# Mutating a minibinder against a phage tail assembly chaperone-like protein

Our target was a phage tail assembly chaperone-like domain-containing protein.

Target sequence: MLIYYAQSTGGFYNSIDHANNLPEDAIKITDEEYRALFAAPFLNKCIESDAKGRPVLSDMSVNELTVRATSEKNWRDALLTATDRLIARDRDEMDDGGGTTLDQTQYTQLQAYRRAMRDWPQDEHFPATEHRPVAPSWLAGHL

Starting binder: QRLFLFVIDEKVTKKKAKEILEELKKKRKPGGIPIDEAIKELEEIIKELSDDEVTKVKIIIPN

The predicted pose of the binder on its target:
């Protein structure tokens, strides 16, 4: 199977699925070249064409970073909103005097995660998605 | 053309994984090998999940 890249579309094609529909400017790239573009952490990188039409990693522009920053703030806000219910339920359960759905360790982890989420825009790697605050492993089951 | 990369690296339920899959399918276009590979990987994960399981999904997609 051969892999191709086309500057005109920014797309990656293979010889099996796209054999009869390659863009006119498609160039062959090696499997190693393809894998290298997607193997490394993408700390605010994009893929663009060099002067020869080959795919290379490049830094995102200030404008592109601004757009991603807005998206990351929206993601952070959605997670804070979604976890507000868990905090409210825990408080109600404590007020009722019975056992809580979250144990003390989980509650502590949730509060630490929410603190990290509030501080996400101040992180030195922001808005790189690879550096998002890490949720407690059990959280996905409660959302 | 500039291709922006996005990393999904989180633990998800089957329901959330299906939502991610539907979003990826909306972005599918000719010459989208990285998104096609992500779709295939996610479909295989979903097929093996039960409704009460959580799994880690780490995929890199063009945005």
């Amino acid at each position: 199977m051969l892999i191709y890249y086309a500057q005109s579309t920014g797309g990656f094609y293979n010889s099996i699925d796209h054999a009869n529909n390659l863009p006119e400017d498609a160039i062959k790239i090696t499997d190693e070249e393809y894998r290298a573009l997607f193997a490394a952490p993408f700390l605010n990188k994009c893929i663009e064409s060099d002067a020869k039409g080959r795919p290379v990693l490049s830094d995102m522009s200030v404008n592109e970073l601004t757009v991603r920053a807005t998206s990351e703030k929206n993601w952070r806000d959605a997670l804070l909103t979604a976890t507000d219910r868990l905090i409210a339920r825990d408080r109600d359960e404590m007020d009722d005097g019975g056992g809580t759905t979250l144990d003390q360790t989980q509650y502590t982890q949730l509060q630490a995660y929410r603190r990290a989420m509030r501080d996400w825009p101040q992180d030195e790697h922001f808005p790189a998605t690879e550096h998002r605050p890490v949720a407690p492993s059990w959280l996905a089951g409660h959302l | 053309q500039r291709l922006f990369l996005f990393v999904i690296d989180e633990k998800v339920t089957k329901k959330k994984a299906k939502e991610i899959l539907e979003e990826l399918k909306k972005k599918r276009k000719p010459g989208g090998i990285p998104i096609d590979e992500a779709i295939k990987e996610l479909e295989e994960i979903i097929k093996e999940l039960s409704d009460d399981e959580v799994t880690k999904v780490k995929i890199i997609i063009p945005n």

Every structure and change in binding here came from a computational model assessing predicted interfaces, and none was measured.

## Trial 1: G31A+E37K+I60F

For the G31A+E37K+I60F variant, predicted binding was far worse than for the start. Binder G31 had made a backbone hydrogen bond with target F12, helical E37 had hydrogen-bonded to target Y34, and strand residue I60 had rested against target F38 and F42. The variant had no reliable pose, and we could not single out a cause.

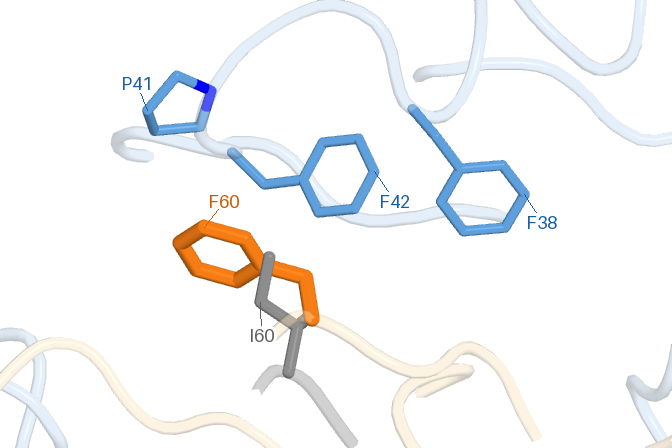
I60F beside target F38, P41 and F42, with the old side chain gray, the new one orange and target residues blue. The close-ups each come from a single predicted structure, whose polar contacts are dashed; the text follows the consensus of the predictions, so the two can differ.

## Trial 2: I60A

With I60A, the predicted affinity fell. Alanine still reached target F38 but lost F42, and contacts shifted around binder residues 4 to 6. A methyl group was probably too small to cover both aromatic rings.

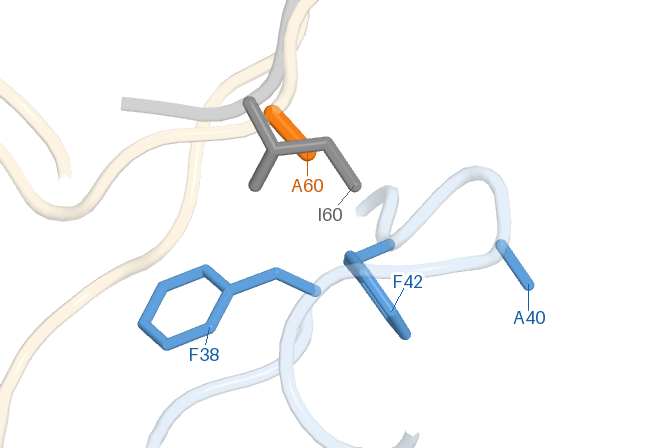
I60A near target F38, A40 and F42, with the old binder laid onto the new pose.

## Trial 3: Q1H

Q1H was predicted to be strongly affinity-lowering. The binder's N-terminal glutamine had lain against target T9, and with histidine the model could not place the binder with confidence. That modest contact hardly explained so large a loss.

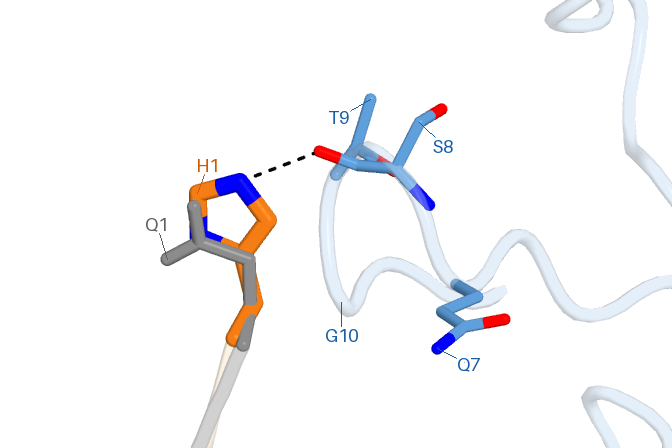
Q1H with target Q7, S8, T9 and G10.

## Trial 4: F4L

According to the prediction, F4L bound much worse than the working design, still our starting sequence. F4, in the binder's opening loop, had nestled against target C46, M60 and E64. Leucine preserved the hydrophobic character but gave no dependable pose, so hydrophobicity alone apparently did not suffice.

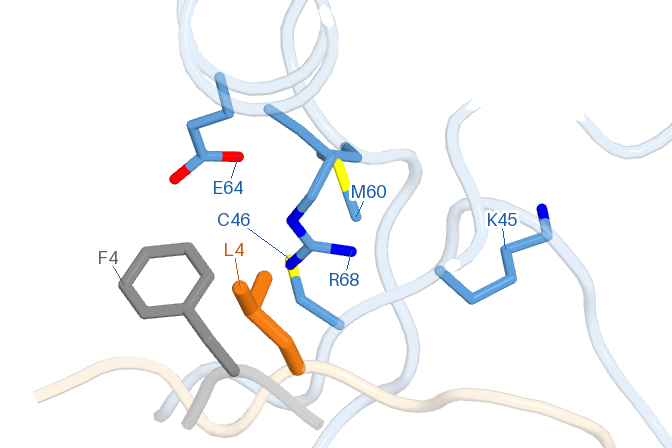
F4L among target K45, C46, M60, E64 and R68.

## Trial 5: P34R

The modelled interaction of P34R lost a great deal of strength. P34, in the binder's second helix, had sat against target F12, Y34 and F38. Arginine left the pose uncertain, plausibly because a long, charged side chain suited this aromatic cluster less than proline's compact ring.

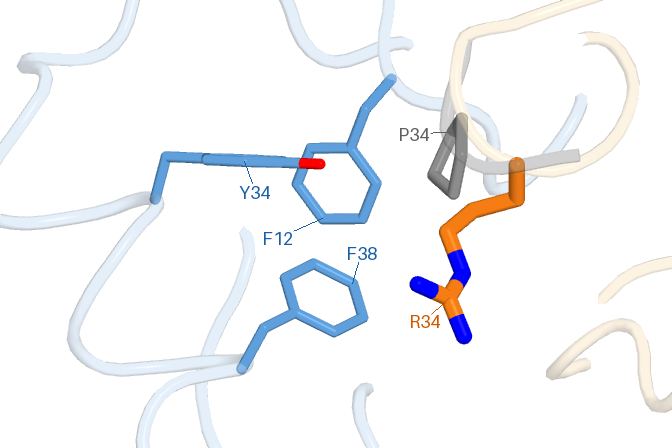
P34R beside target F12, Y34 and F38.

## Trial 6: E37S

For E37S, the interface was predicted to bind far worse. Binder E37 had hydrogen-bonded to target Y34, and no convincing pose emerged with serine. Serine can form hydrogen bonds too, but it may have been too short to reach the tyrosine.

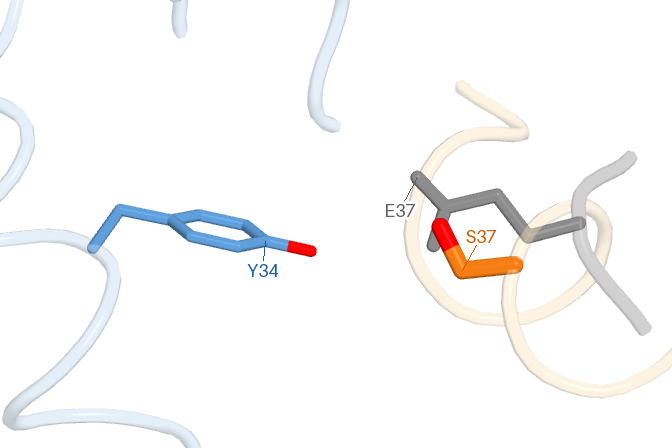
E37S and target Y34.

## Trial 7: I33L

With I33L, the computed affinity rose. Isoleucine, in the binder's second helix, had touched target F12, Y13, N14 and Y34. Leucine kept the backbone hydrogen bond to F12 and traded the Y13 contact for target I3. Branching one carbon farther out probably helped it reach that hydrophobic side chain.

Elsewhere, binder E37 settled against target Y34, while some contacts disappeared, including that of binder K11 with target S137. The I33L variant became the working design.

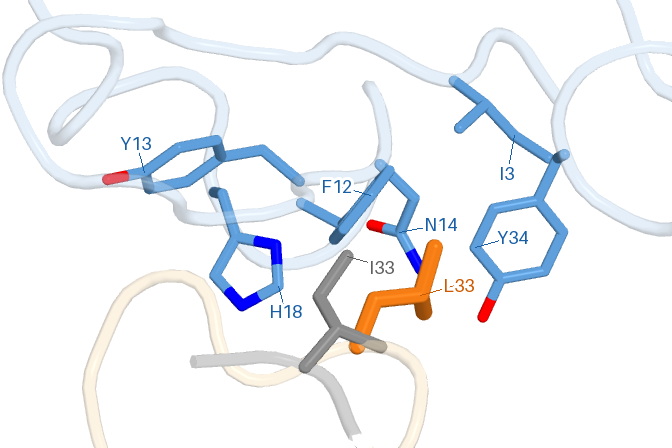
I33L among target I3, F12, Y13, N14, H18 and Y34.

## Trial 8: K11Y

K11Y came out of the prediction as affinity-enhancing. The lysine, on the binder's first strand, no longer had a steady partner, whereas tyrosine lay against target S137. Its ring may have offered a broader, less mobile surface. Binder V7 also regained a backbone hydrogen bond to target T129, though binder P62 lost target F38. We carried K11Y forward alongside I33L.

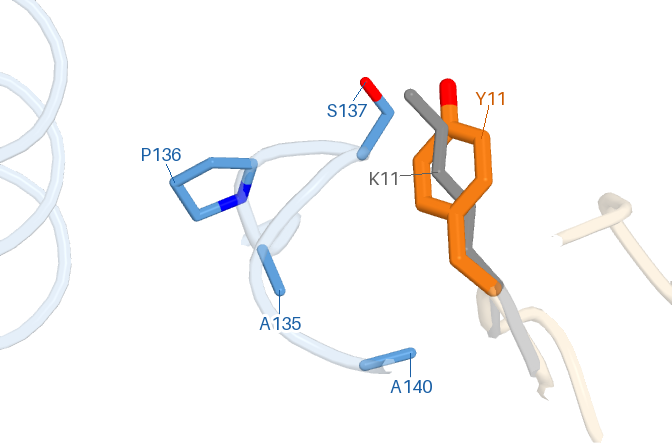
K11Y near target A135, P136, S137 and A140, with the old binder laid onto the new pose.

## Trial 9: L33K

The model had L33K binding far worse than the working design. Leucine had fitted among target I3, F12, N14 and Y34, and lysine yielded no trustworthy pose. Burying a charge in that largely hydrophobic site was probably costly.

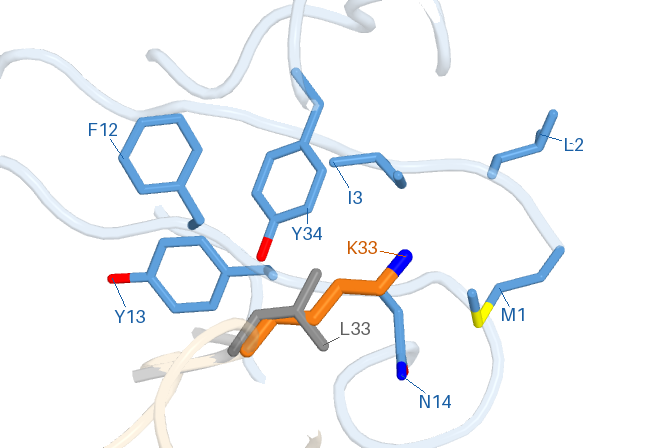
L33K near target I3, F12, Y13, N14 and Y34, with the variant laid onto the earlier pose.

## Trial 10: F4T+L5A+I45K

The predicted interaction of F4T+L5A+I45K gained strength over the working design. At binder position 4, threonine kept target E64 but gave up C46 and M60. At position 5, on the first strand, alanine touched target F42, replacing leucine's contacts with F38 and I47 and its backbone hydrogen bond to R68. Helical position 45 had no steady target contact before or after.

Meanwhile, binder I60 reached target L43, and binder P62 met target F38 and F42. Smaller side chains may have let the binder's second strand settle closer, but no mutation could take individual credit. All three joined the working design.

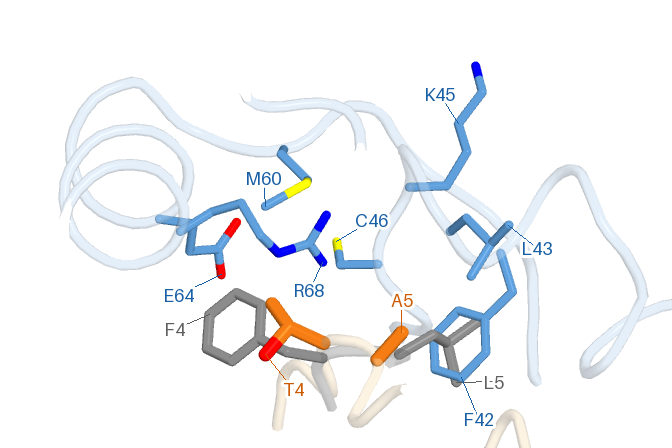
L5A and F4T with target F42, L43, K45, C46, M60, E64 and R68.

## Trial 11: L33I

For the reversion L33I, modelled binding was much worse. Isoleucine retained target F12, Y13, N14 and Y34 but missed I3, mirroring trial 7. Binder V7 and I60 also lost target L43. New backbone hydrogen bonds elsewhere apparently did not compensate, which strengthened the case for leucine's reach.

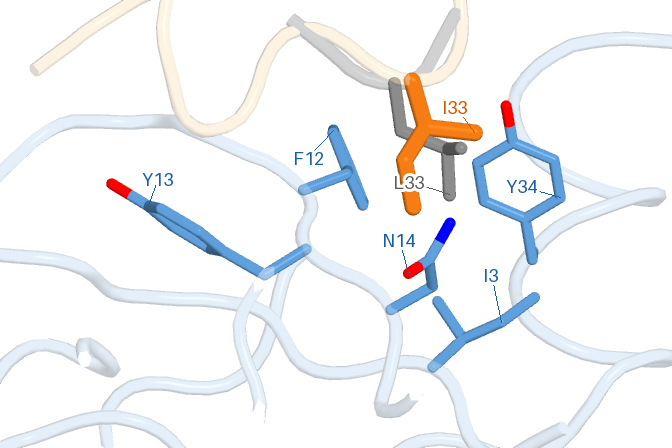
L33I among target I3, F12, Y13, N14 and Y34.

## Trial 12: Q1G

With Q1G, the expected affinity dropped. By now, binder Q1 hydrogen-bonded to the backbone of target S8 and lay against T9 and G10. Glycine only grazed the target, and contacts with target L43 were lost too. Since histidine had also fared poorly, glutamine's flexible amide side chain seemed particularly suited to this loop.

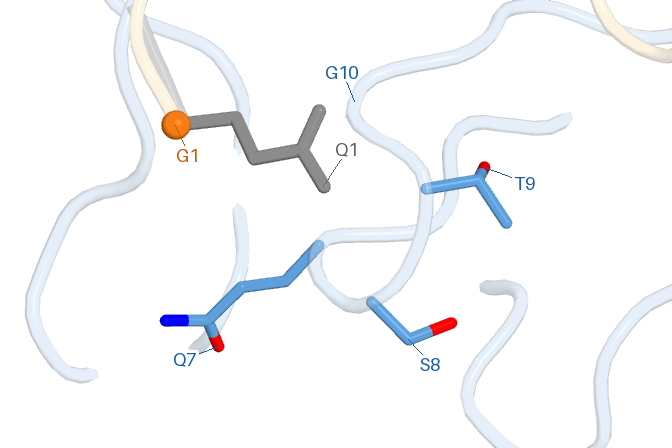
Q1G beside target Q7, S8, T9 and G10.

## Trial 13: R2V+V7S+G31M

R2V+V7S+G31M was computed to be sharply affinity-lowering. Binder R2 had formed salt bridges with target E48 and E64 and a hydrogen bond to the D59 backbone. Binder V7 had touched target L43 and T129, and G31 had bonded to target F12. No credible pose remained. Losing the positive charge was one plausible cause, but it was not tested alone.

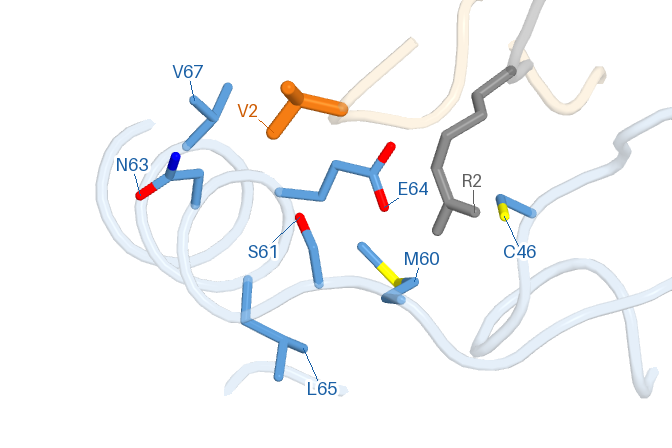
R2V near target C46, M60, S61 and E64, with the variant laid onto the earlier pose.

## Trial 14: V7A+L33N+I60F

By the prediction, V7A+L33N+I60F bound far worse than the working design, and its placement was uncertain. The mutations shrank the side chain against target L43, put a polar amide into the site by target I3 and F12, and added bulk beside target F42. Any of these might have disrupted the hydrophobic fit.

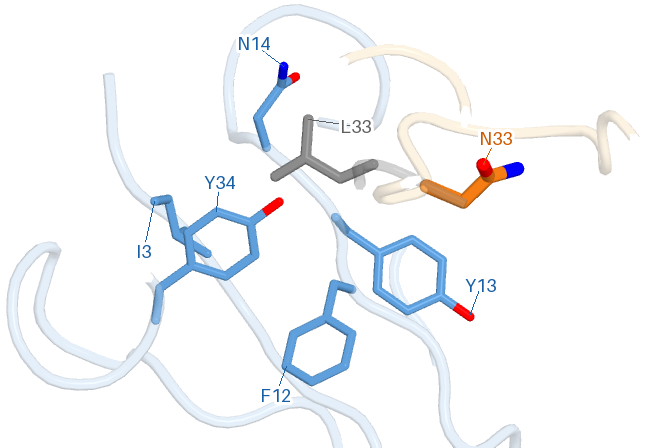
L33N near target I3, F12, Y13, N14 and Y34, with the variant laid onto the earlier pose.

## Trial 15: E37I

The computed interaction of E37I weakened greatly. Glutamate had both leaned on target Y34 and hydrogen-bonded to it. Isoleucine, whose side chain cannot form that bond, merely brushed the tyrosine, and binder L33 lost its contact with it too.

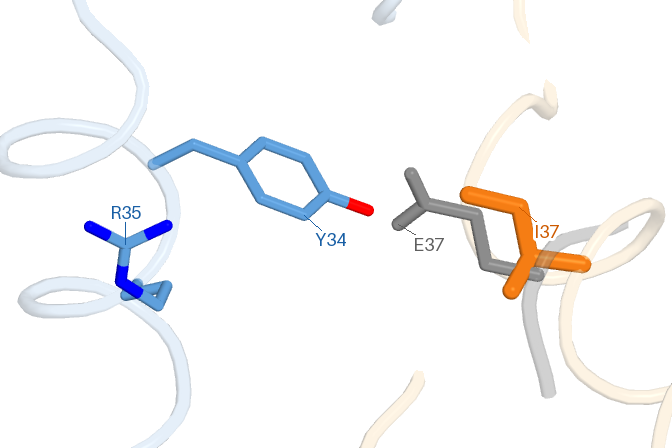
E37I beside target Y34 and R35.

## Trial 16: E37K

For E37K, the predicted interface bound much worse. Lysine made only glancing contact with target Y34, and binder Q1 lost target S8 and T9. Taken with serine and isoleucine, this suggested that position 37 needed both length and a hydrogen-bond acceptor, as glutamate provided.

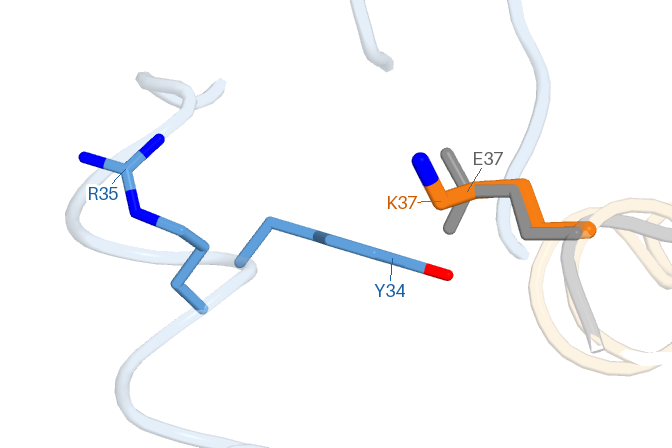
E37K beside target Y34 and R35.

## Trial 17: Q1Y+R2Y+I61M

With Q1Y+R2Y+I61M, the modelled affinity fell steeply. Binder Y1 found no lasting partner, and Y2 touched target E64 without arginine's salt bridges. On the second strand, M61 lost isoleucine's faint contact with target F42. The missing N-terminal polar bonds were a likely, though unisolated, cause.

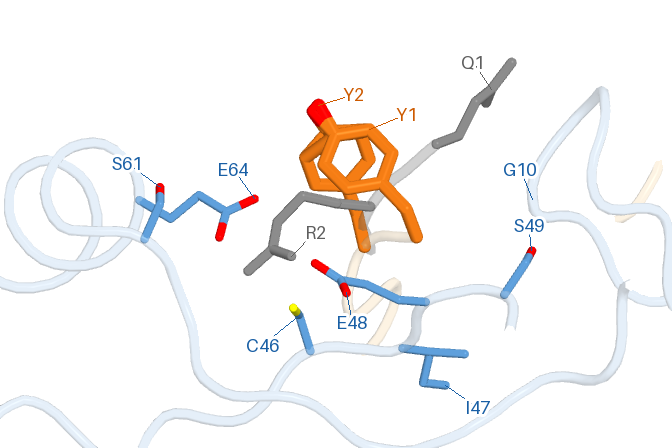
R2Y and Q1Y with target G10, C46, I47, E48, S49, S61 and E64.

## Trial 18: Q1L+L3Q+T4E

Q1L+L3Q+T4E was predicted to be heavily affinity-lowering. Binder L1 touched target T9 but lacked the hydrogen bond to S8. Binder L3 had paired backbones with target I47 and rested against it, whereas glutamine bonded to the backbone of target G10. Binder E4 lost threonine's contact with target E64, perhaps through charge repulsion. We could not separate these effects.

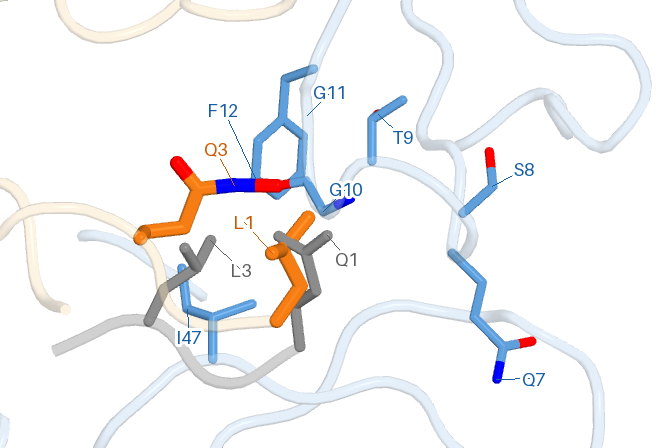
Q1L and L3Q with target Q7, S8, T9, G10, G11, F12 and I47.

## Trial 19: L3N+V7I+L33K

According to the model, L3N+V7I+L33K bound far worse than the working design and had no well-defined pose. Asparagine replaced the leucine against target I47, and isoleucine enlarged the valine beside target L43 and T129. L33K had already been damaging alone, so we learned little about the other mutations.

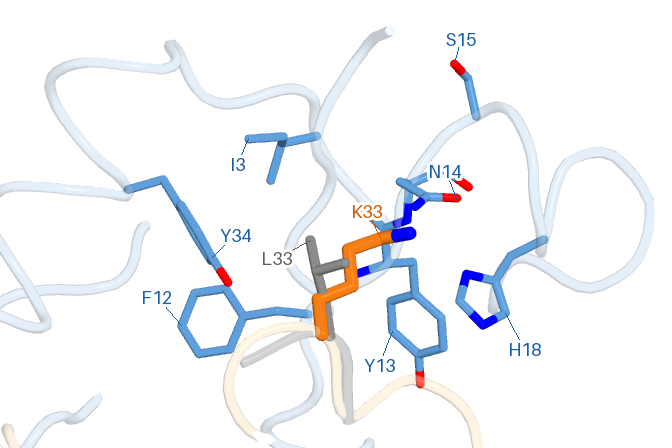
L33K near target I3, F12, Y13, N14 and Y34, with the variant laid onto the earlier pose.

## The final design

The best design came from trial 10 and carried F4T+L5A+K11Y+I33L+I45K. It had a confidently modelled interface and was predicted to bind far better than the start.

Final sequence: QRLTAFVIDEYVTKKKAKEILEELKKKRKPGGLPIDEAIKELEEKIKELSDDEVTKVKIIIPN

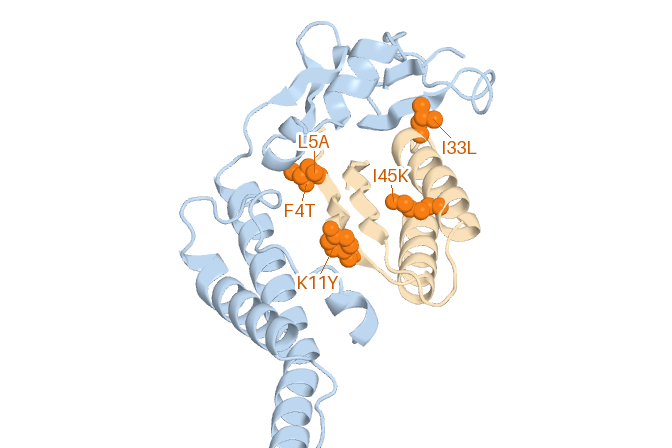
The final complex, with the target pale blue, the binder pale orange and side chains that differ from the start as orange spheres.

## What this target wanted from a binder

Around target I3, F12 and Y34, the predictions favored leucine at binder position 33, compact proline at 34 and hydrogen-bonding glutamate at 37. They disfavored positive charge at all three, and even isoleucine at 33. Binder G31 and L33 supplied backbone hydrogen bonds to target F12.

At the binder's N-terminus, they favored glutamine at position 1 against the target's S8 loop. R2 served the acidic target E48 and E64, and L3 paired with target I47, although neither was mutated alone.

Around target F38, F42 and L43, the favored surface was hydrophobic, built from binder A5, V7, I60 and P62, with isoleucine preferred to alanine at 60. The smaller T4 and A5 were supported only as a package with K45. Finally, the predictions favored tyrosine over lysine at binder position 11, where its ring could rest against target S137.